A site that mixes exposed hydrophobic side chains with acidic ones poses a double problem: a binder must cover the greasy surface without stripping water from carboxylates and leaving them unpartnered. The β-strands and loops of LolA, an outer membrane lipoprotein carrier protein from Bacteroidales, offered such a site to a 126-residue nanobody. All structures and binding effects described here were inferred by computation, and none was observed experimentally.

Target sequence: MKRLYILFITAILLCTALSAQEADIRKVAERYKGINTFTTTVIRTKHHAAVAEDAVTKGKFHFMQPNEAYMTFNEGKDMLIMDNGVFTMINDGQESIAKGVTHKQFEVLLIVLKNLLSSDSDSTDIKEVADMEITKQGNLCALTITPIIPDAKAKRRMMFTSFVLTIDIQSSEFKGLRMNEKGKNYTQYDFSD

Starting nanobody: QVQLVESGGGLVQAGDSLRLSCAASGRINRAYDPGWFRQALGKEREFVAVINGLDGSTYYTDSVKGRFTISRDNAKNTVYLQMNSLKPEDTAVYYCARLRPPDDPGSYDPSNALYWGQGTQVTVSS

Predicted complex (target, then binder):
């Protein structure tokens, strides 16, 4: 009786807390409603656990409705490009198109971003493609996205382990994107307007 | 993989007009800026004109401002260079390119090019 009642109360509180956080996150779609293009400054921080100092670079982020975005750094020598579901990386001037499991991971990130920007989508249940966790610290809401990769061989070849989207719930704006890698390495993108 | 093909070059007289076209074999994302360079005999390849792939802003080298106009047709994956009031010093091989955006707008050079066309000769006789 006591254990069941405690579990029932816990489930109600978890459900209401999740609904409140979802409501705050859903305001993102309204904040960006009607914006066909935008450009912002981005700060890229590359962290490698074996290196004492992070590599920090300033660049630009561009978004164009419906399905185009890119970030550019170092005179265009480093870029991450999304164009209608195709993900292209430029590293030191060398172009490569994401394939296999890396493409799948970017695709999951895109599905989540589209869901946030479109208010509601009929396409894909996010829980079928990713494990999601929402945490809140002050005005910042962190949405951790862990793509579901069932194939163990593909999982060993993953470039990323998770993505973290940071949203300011007061302004309803995207503030950051982290791409976590193996070995506690990561790339952090911080957006400023 | 993506190929750029120039057309429209030729021999013309000073004061004439000429329109160059550059067709892409496949879709190129708007992250890359379409542009034109030229190389006169014995000289290095130099910037002529570019369109910012995002906002459509145009930039020109000083010697062609007011005479040359860059434009594009996104439906055809084609970029144009309208060259008016041609001068003998415009004689060159003209190359279309797709450029990685530089940090400073209007500061394009050949090292920004990701894709080049094969070139088309423009000869302007006096």
């Amino acid at each position: 009786m006591k254990r069941l009642y405690i579990l029932f109360i816990t489930a109600i509180l978890l459900c209401t807390a999740l609904s409140a956080q979802e409501a705050d996150i859903r305001k993102v779609a309204e904040r960006y409603k009607g914006i066909n293009t935008f450009t912002t400054t981005v700060i890229r921080t590359k962290h490698h656990a074996a290196v004492a100092e992070d590599a920090v670079t300033k660049g630009k982020f561009h978004f164009m409705q419906p399905n185009e975005a890119y970030m550019t750094f170092n005179e265009g020598k480093d870029m991450l490009i999304m164009d209608n579901g195709v993900f292209t990386m430029i590293n030191d001037g060398q172009e490569s198109i994401a394939k296999g499991v890396t493409h799948k991971q970017f695709e999951v990130l895109l599905i989540v971003l589209k869901n946030l920007l479109s208010s509601d989508s009929d396409s894909t249940d996010i829980k079928e493609v990713a494990d999601m966790e929402i945490t809140k610290q002050g005005n910042l809401c962190a949405l951790t996205i862990t793509p579901i990769i069932p194939d163990a061989k593909a999982k060993r070849r993953m470039m990323f382990t998770s993505f973290v989207l940071t949203i300011d719930i007061q302004s309803s704006e995207f503030k950051g994107l982290r791409m976590n890698e193996k070995g506690k390495n990561y790339t952090q993108y911080d957006f400023s307007d | 993989q993506v190929q750029l093909v120039e057309s429209g070059g030729g021999l013309v007289q000073a004061g004439d007009s000429l329109r160059l076209s550059c067709a892409a074999s496949g879709r190129i994302n708007r992250a890359y800026d379409p542009g034109w360079f030229r190389q006169a005999l014995g000289k290095e390849r130099e910037f002529v004109a570019v369109i910012n792939g995002l906002d459509g802003s145009t930039y020109y080298t000083d010697s062609v401002k007011g005479r040359f106009t860059i434009s594009r047709d996104n439906a055809k994956n084609t970029v144009y260079l309208q060259m008016n009031s041609l001068k003998p010093e415009d004689t060159a091989v003209y190359y279309c390119a797709r450029l990685r955006p530089p940090d400073d707008p209007g500061s394009y050079d050949p090292s920004n090019a990701l894709y080049w066309g094969q070139g088309t000769q423009v000869t302007v006789s006096s």

Residues were numbered sequentially along each chain, without an antibody numbering scheme. At the start, the binder's CDR1 lay across the target's hydrophobic M64, Y70, I81 and I90 and reached its acidic E68, D83 and E95. CDR2 rested on target H62, M64 and Y70, while CDR3 met M79, E95 and the loop carrying E75 and G76. Each mutant was made from, and compared with, the best design so far, called the baseline.

## Mutant 1: N29S/P101Y/L114I

The triple mutant N29S/P101Y/L114I was predicted to bind far more weakly. In the baseline, binder N29 in CDR1 had touched target D83. In CDR3, P101 had rested on target T72 and M79 with a backbone hydrogen bond to G76, and L114 had leaned on E95. The mutant could not be placed reliably on the target, and no single replacement could be blamed.

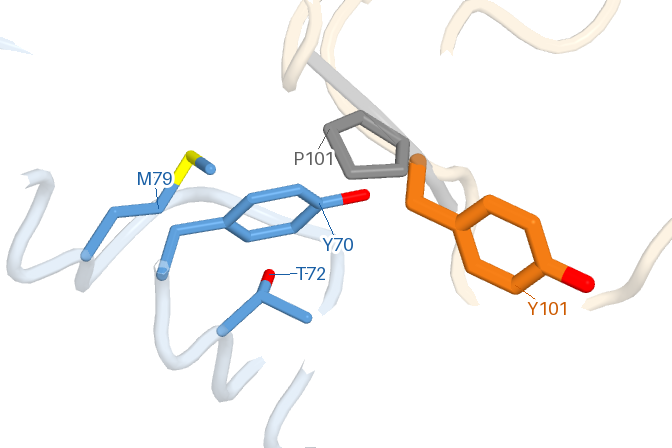
P101Y near target Y70, T72 and M79, with the mutant laid onto the baseline pose (old side chain gray, new one orange, target residues blue). In every panel, a dashed line is a polar contact in that particular model; the description keeps to bonds found in a majority of the models.

## Mutant 2: D103S

For D103S in CDR3, the predicted effect was negative. Binder D103 had packed and hydrogen-bonded against target E75 despite their like charges, whereas serine hardly reached it. Binder R100 gained contact with target K77, but P101 lost its backbone bond to G76. Removing a repulsion apparently did not make up for a looser hold on this loop.

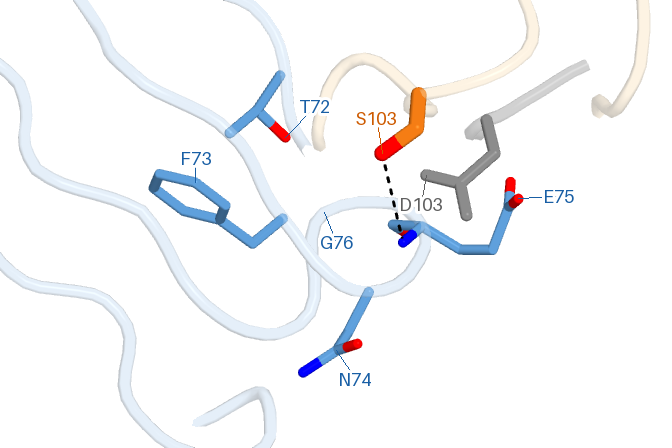
D103S beside the target stretch from T72 to G76.

## Mutant 3: R30I

The CDR1 mutant R30I was predicted to bind more tightly and became the baseline. Arginine had packed on target M64 and formed a salt bridge with E68. Isoleucine instead lay against E68 and D83, its backbone hydrogen-bonding to D83, and binder R27 gained contact with target V86. A better seating of the loop may have outweighed the lost ion pair.

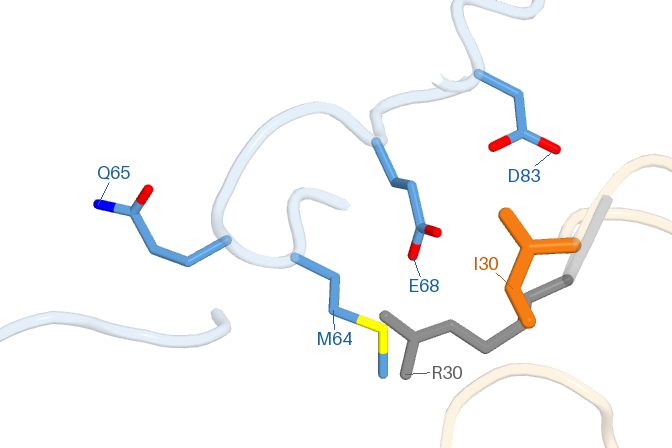
R30I with target M64, Q65, E68 and D83.

## Mutant 4: N29R/D103K/Y115W

Together, N29R/D103K/Y115W had a strongly negative predicted effect. In this baseline, binder N29 packed on target I81 and hydrogen-bonded to T88, D103 held E75, and Y115 in CDR3 hydrogen-bonded to E95. No trustworthy pose emerged for the mutant. Adding positive charge near an acidic surface was thus no guarantee of improvement, though the three effects could not be separated.

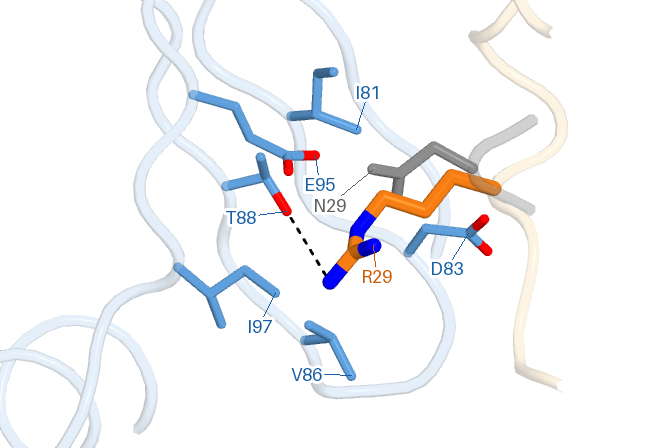
N29R with target I81, D83, V86, T88, E95 and I97.

## Mutant 5: G53R

With G53R in CDR2, the nanobody was predicted to bind more weakly. Neither glycine nor arginine made a stable contact with the target, and binder R27 lost a hydrogen bond to the backbone of target D83. The cost seemed indirect, and the contacts explained little of it.

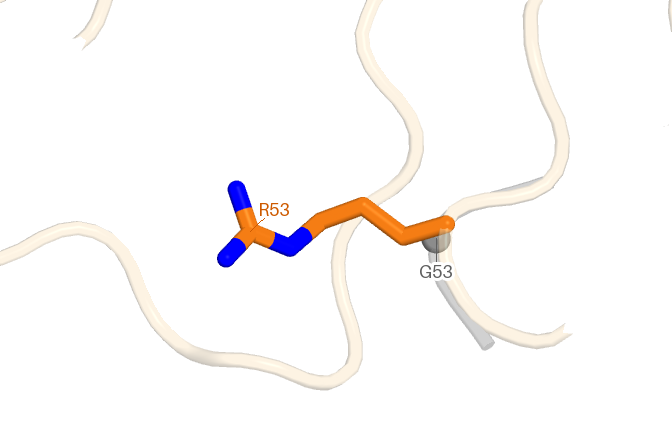
G53R, with no target residue close enough to be drawn.

## Mutant 6: P101N

The predicted effect of P101N was strongly negative. In the baseline, this CDR3 proline sat on target M79, a nonpolar ring against a nonpolar side chain; with asparagine, the pose became uncertain. Proline also restricts the backbone, so the replacement may have cost both packing and loop shape.

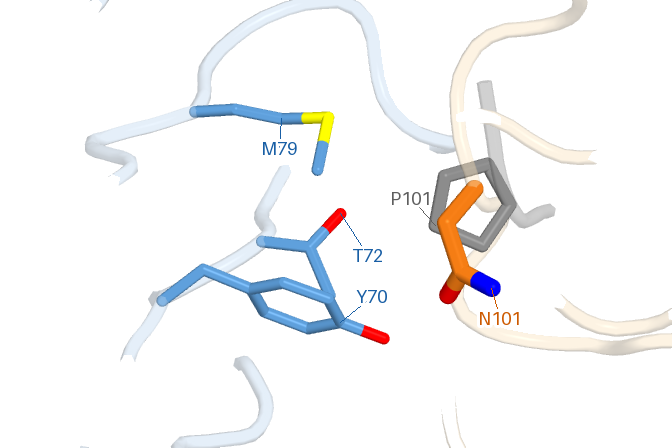
P101N near target Y70, T72 and M79.

## Mutant 7: P101R

P101R was likewise predicted to bind much more weakly. A long, charged side chain took the place of the ring on target M79, and again no dependable pose was found. That two such different residues fared alike suggested that the loss of proline was the common cause.

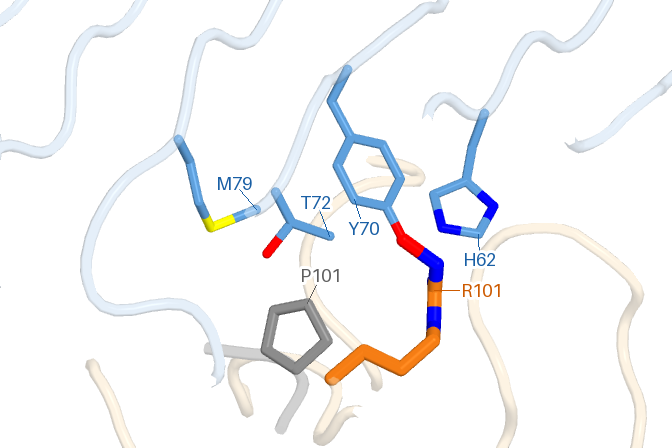
P101R near target H62, Y70, T72 and M79.

## Mutant 8: I30R/G53R/P102I

The combination I30R/G53R/P102I was predicted to bind far more tightly and was carried forward. The restored binder R30 kept isoleucine's contacts with target E68 and D83, while adding salt bridges to both and a hydrogen bond to the N67 backbone. Binder R53, where glycine had offered nothing, packed on and hydrogen-bonded to target Y70. In CDR3, I102 packed on target E75, which proline had only grazed. Meanwhile, binder R27 gave up its packing and salt bridge with D83, and Y32 its packing on E95.

A guanidinium group between two carboxylates made good chemical sense, but no replacement could claim the gain alone. Arginine had been the less favored option at both 30 and 53 in earlier mutants, so context evidently mattered.

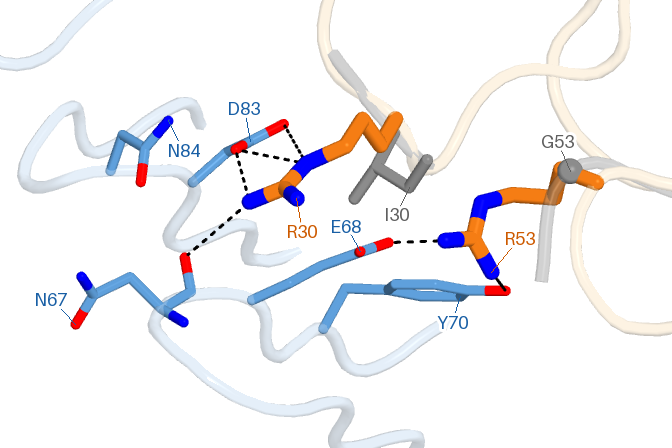
I30R and G53R with target N67, E68, Y70, D83 and N84.

## Mutant 9: Y32W

Y32W in CDR1 had a strongly negative predicted effect. Tyrosine had answered both sides of the site's chemistry, packing on target I81 and I90 while hydrogen-bonding to E95. The tryptophan mutant had no reliable pose, perhaps because the larger ring fitted poorly and lacked the hydroxyl.

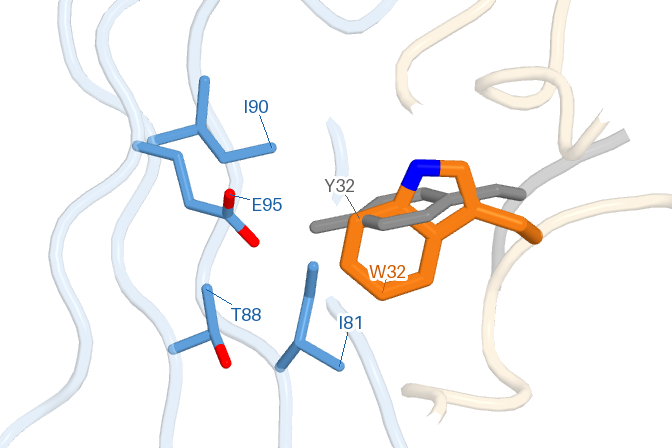
Y32W with target I81, T88, I90 and E95.

## Mutant 10: Y32S

The mutant Y32S was also predicted to bind far more weakly, and its placement was uncertain too. Serine kept a hydroxyl, but had no ring to cover target I81 and I90 and was probably too short to reach E95. The position seemed to need ring and hydroxyl together.

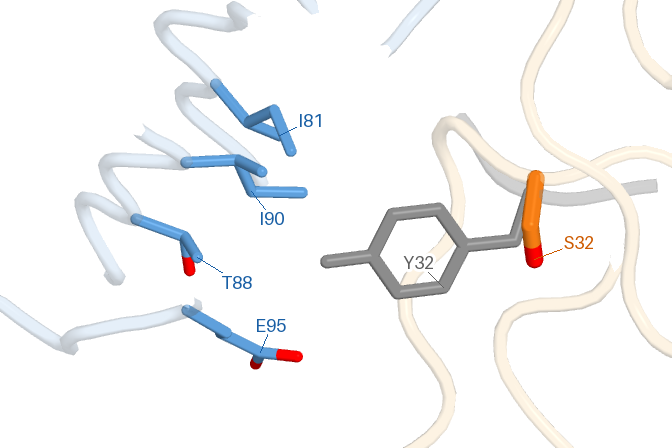
Y32S with target I81, T88, I90 and E95.

## Mutant 11: R27Q

For R27Q in CDR1, the predicted effect was large and negative. Arginine had packed on target V86, which glutamine scarcely brushed. That contact seemed too modest to explain the result; losing a positive charge near the target's acidic D83 may have contributed.

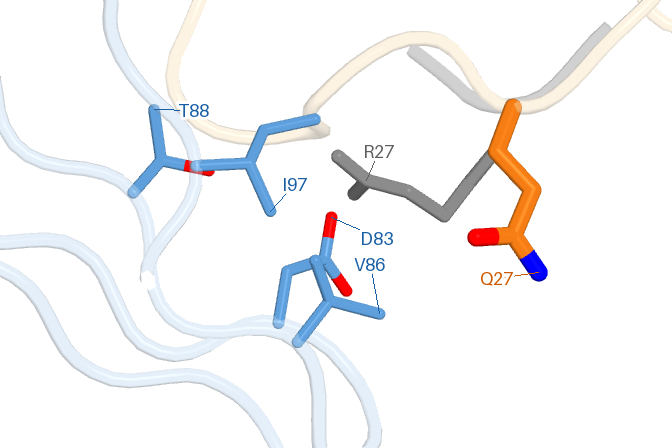
R27Q with target D83, V86, T88 and I97.

## Mutant 12: L114I

On its own, L114I was predicted to bind more weakly. Leucine now packed on target I90, whereas isoleucine made only glancing contact with I90 and E95. Binder R30 gained a hydrogen bond to the target's P66 backbone, but R53 lost its bond to Y70 and P101 its backbone bond to G76. Moving the branch closer to the main chain plausibly spoiled the fit, even with hydrophobicity preserved.

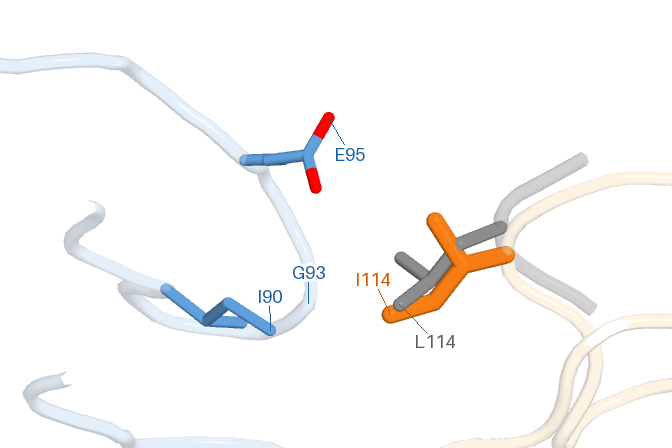
L114I with target I90, G93 and E95.

## Mutant 13: N52T

The predicted effect of N52T in CDR2 was positive, and this mutant became the baseline. Neither residue steadily touched the target. Elsewhere, binder R30 gained a hydrogen bond to the P66 backbone and Y32 regained packing on E95, while A31 left target I81 and R53 left Y70. Threonine may have adjusted how the loops sat, but these exchanges did not clearly explain the gain.

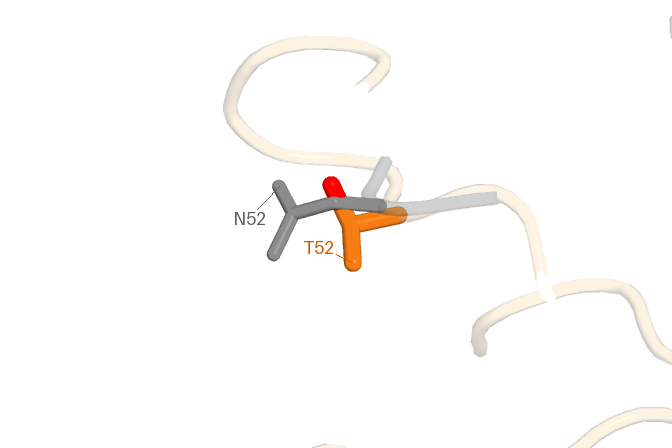
N52T, with no target residue near enough to be drawn.

## Mutant 14: P101K

P101K was predicted to bind much more weakly. Lysine kept proline's contact with target M79, also reached Y70, and made backbone hydrogen bonds to T72 and G76; binder R27 even recovered its salt bridge with D83. The richer contacts did not account for the outcome. As with the other replacements here, losing proline's rigidity was a plausible cost.

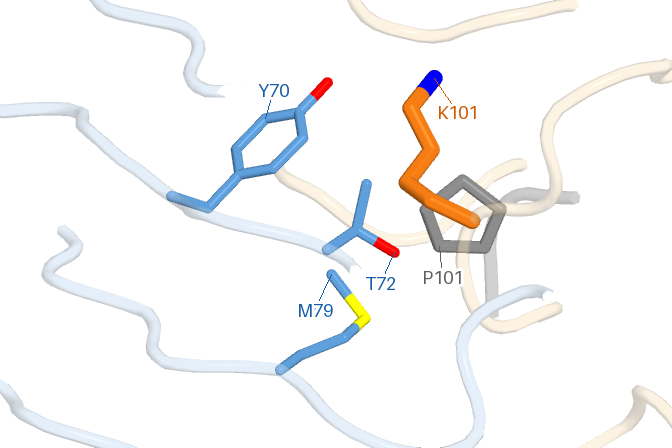
P101K near target Y70, T72 and M79.

## Mutant 15: N29F

A strongly negative effect was predicted for N29F. Asparagine had packed on target I81 and hydrogen-bonded to T88, and the mutant could not be positioned with confidence. Phenylalanine might have suited I81, but it was bulkier and could not supply that hydrogen bond.

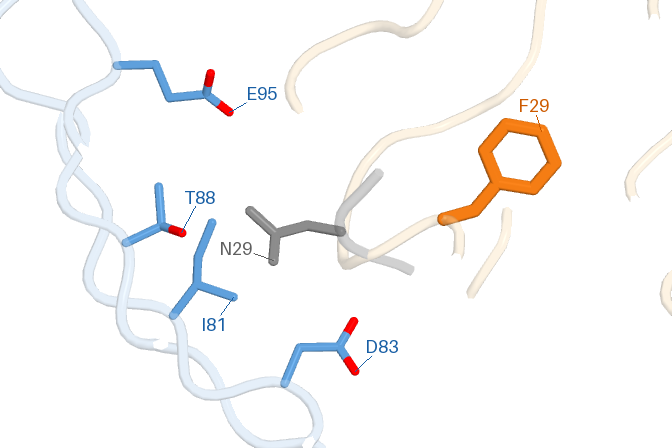
N29F near target I81, D83, T88 and E95, with the mutant laid onto the baseline pose.

## Mutant 16: D103H

D103H left predicted binding about the same, and the baseline stayed. Histidine kept the packing and backbone hydrogen bond to target E75 and traded the like-charge contact for a further hydrogen bond. The apparently better pairing brought no clear benefit.

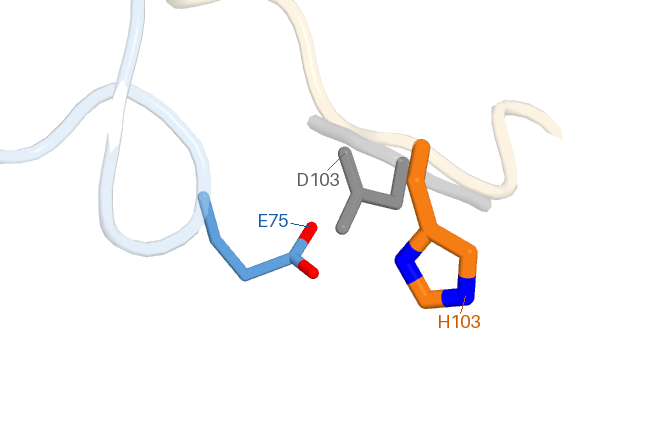
D103H beside target E75.

## Mutant 17: D103K

For D103K, the predicted effect was essentially neutral, so it was not kept. Lysine lost the packing on target E75 and formed no salt bridge, but retained the backbone hydrogen bond. That bond, shared by aspartate, histidine and lysine but missing with serine on an earlier baseline, seemed to matter more than charge.

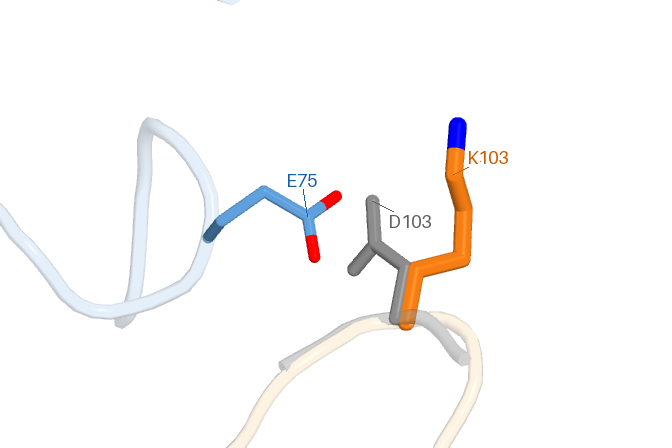
D103K beside target E75.

## What the predictions favored

The best design carried N52T/G53R/P102I relative to the start, with arginine restored at position 30. It was predicted to bind far more tightly than the starting nanobody, through a confidently modelled interface.

Final nanobody: QVQLVESGGGLVQAGDSLRLSCAASGRINRAYDPGWFRQALGKEREFVAVITRLDGSTYYTDSVKGRFTISRDNAKNTVYLQMNSLKPEDTAVYYCARLRPIDDPGSYDPSNALYWGQGTQVTVSS

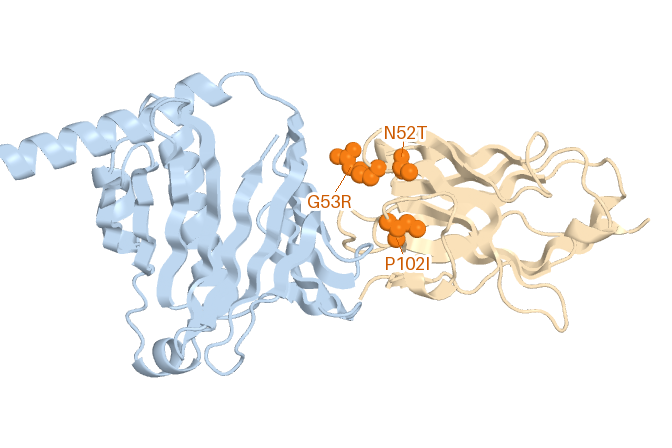
The final complex, with the target pale blue, the binder pale orange and the side chains that differ from the start as orange spheres.

At the target's acidic E68 and D83, the predictions favored arginines with partners to reach: binder R30 bridged both, and R53 finally paired with E68. Nearby, R27 on target V86 was preferred to glutamine. Across the strands, they favored mixed chemistry, with the small, polar binder N29 at I81 and T88, and Y32 covering I81 and I90 while bonding to E95, as Y115 also did.

Nonpolar binder residues supplied further packing: A31 on target Y70, L54 on H62 and M64, and above all P101 on M79. Binder R100, I102 and the backbone of residue 103 held the target's E75 loop, with little regard for the charge at 103. Away from direct contact, threonine was preferred at binder position 52.

The predictions argued against replacing P101, enlarging or shrinking Y32, putting a bulky ring at 29, neutralizing R27, or placing serine at 103 or isoleucine at 114. On this target, they favored side chains that fitted and appeared to preserve loop shape over extra charge or contacts alone.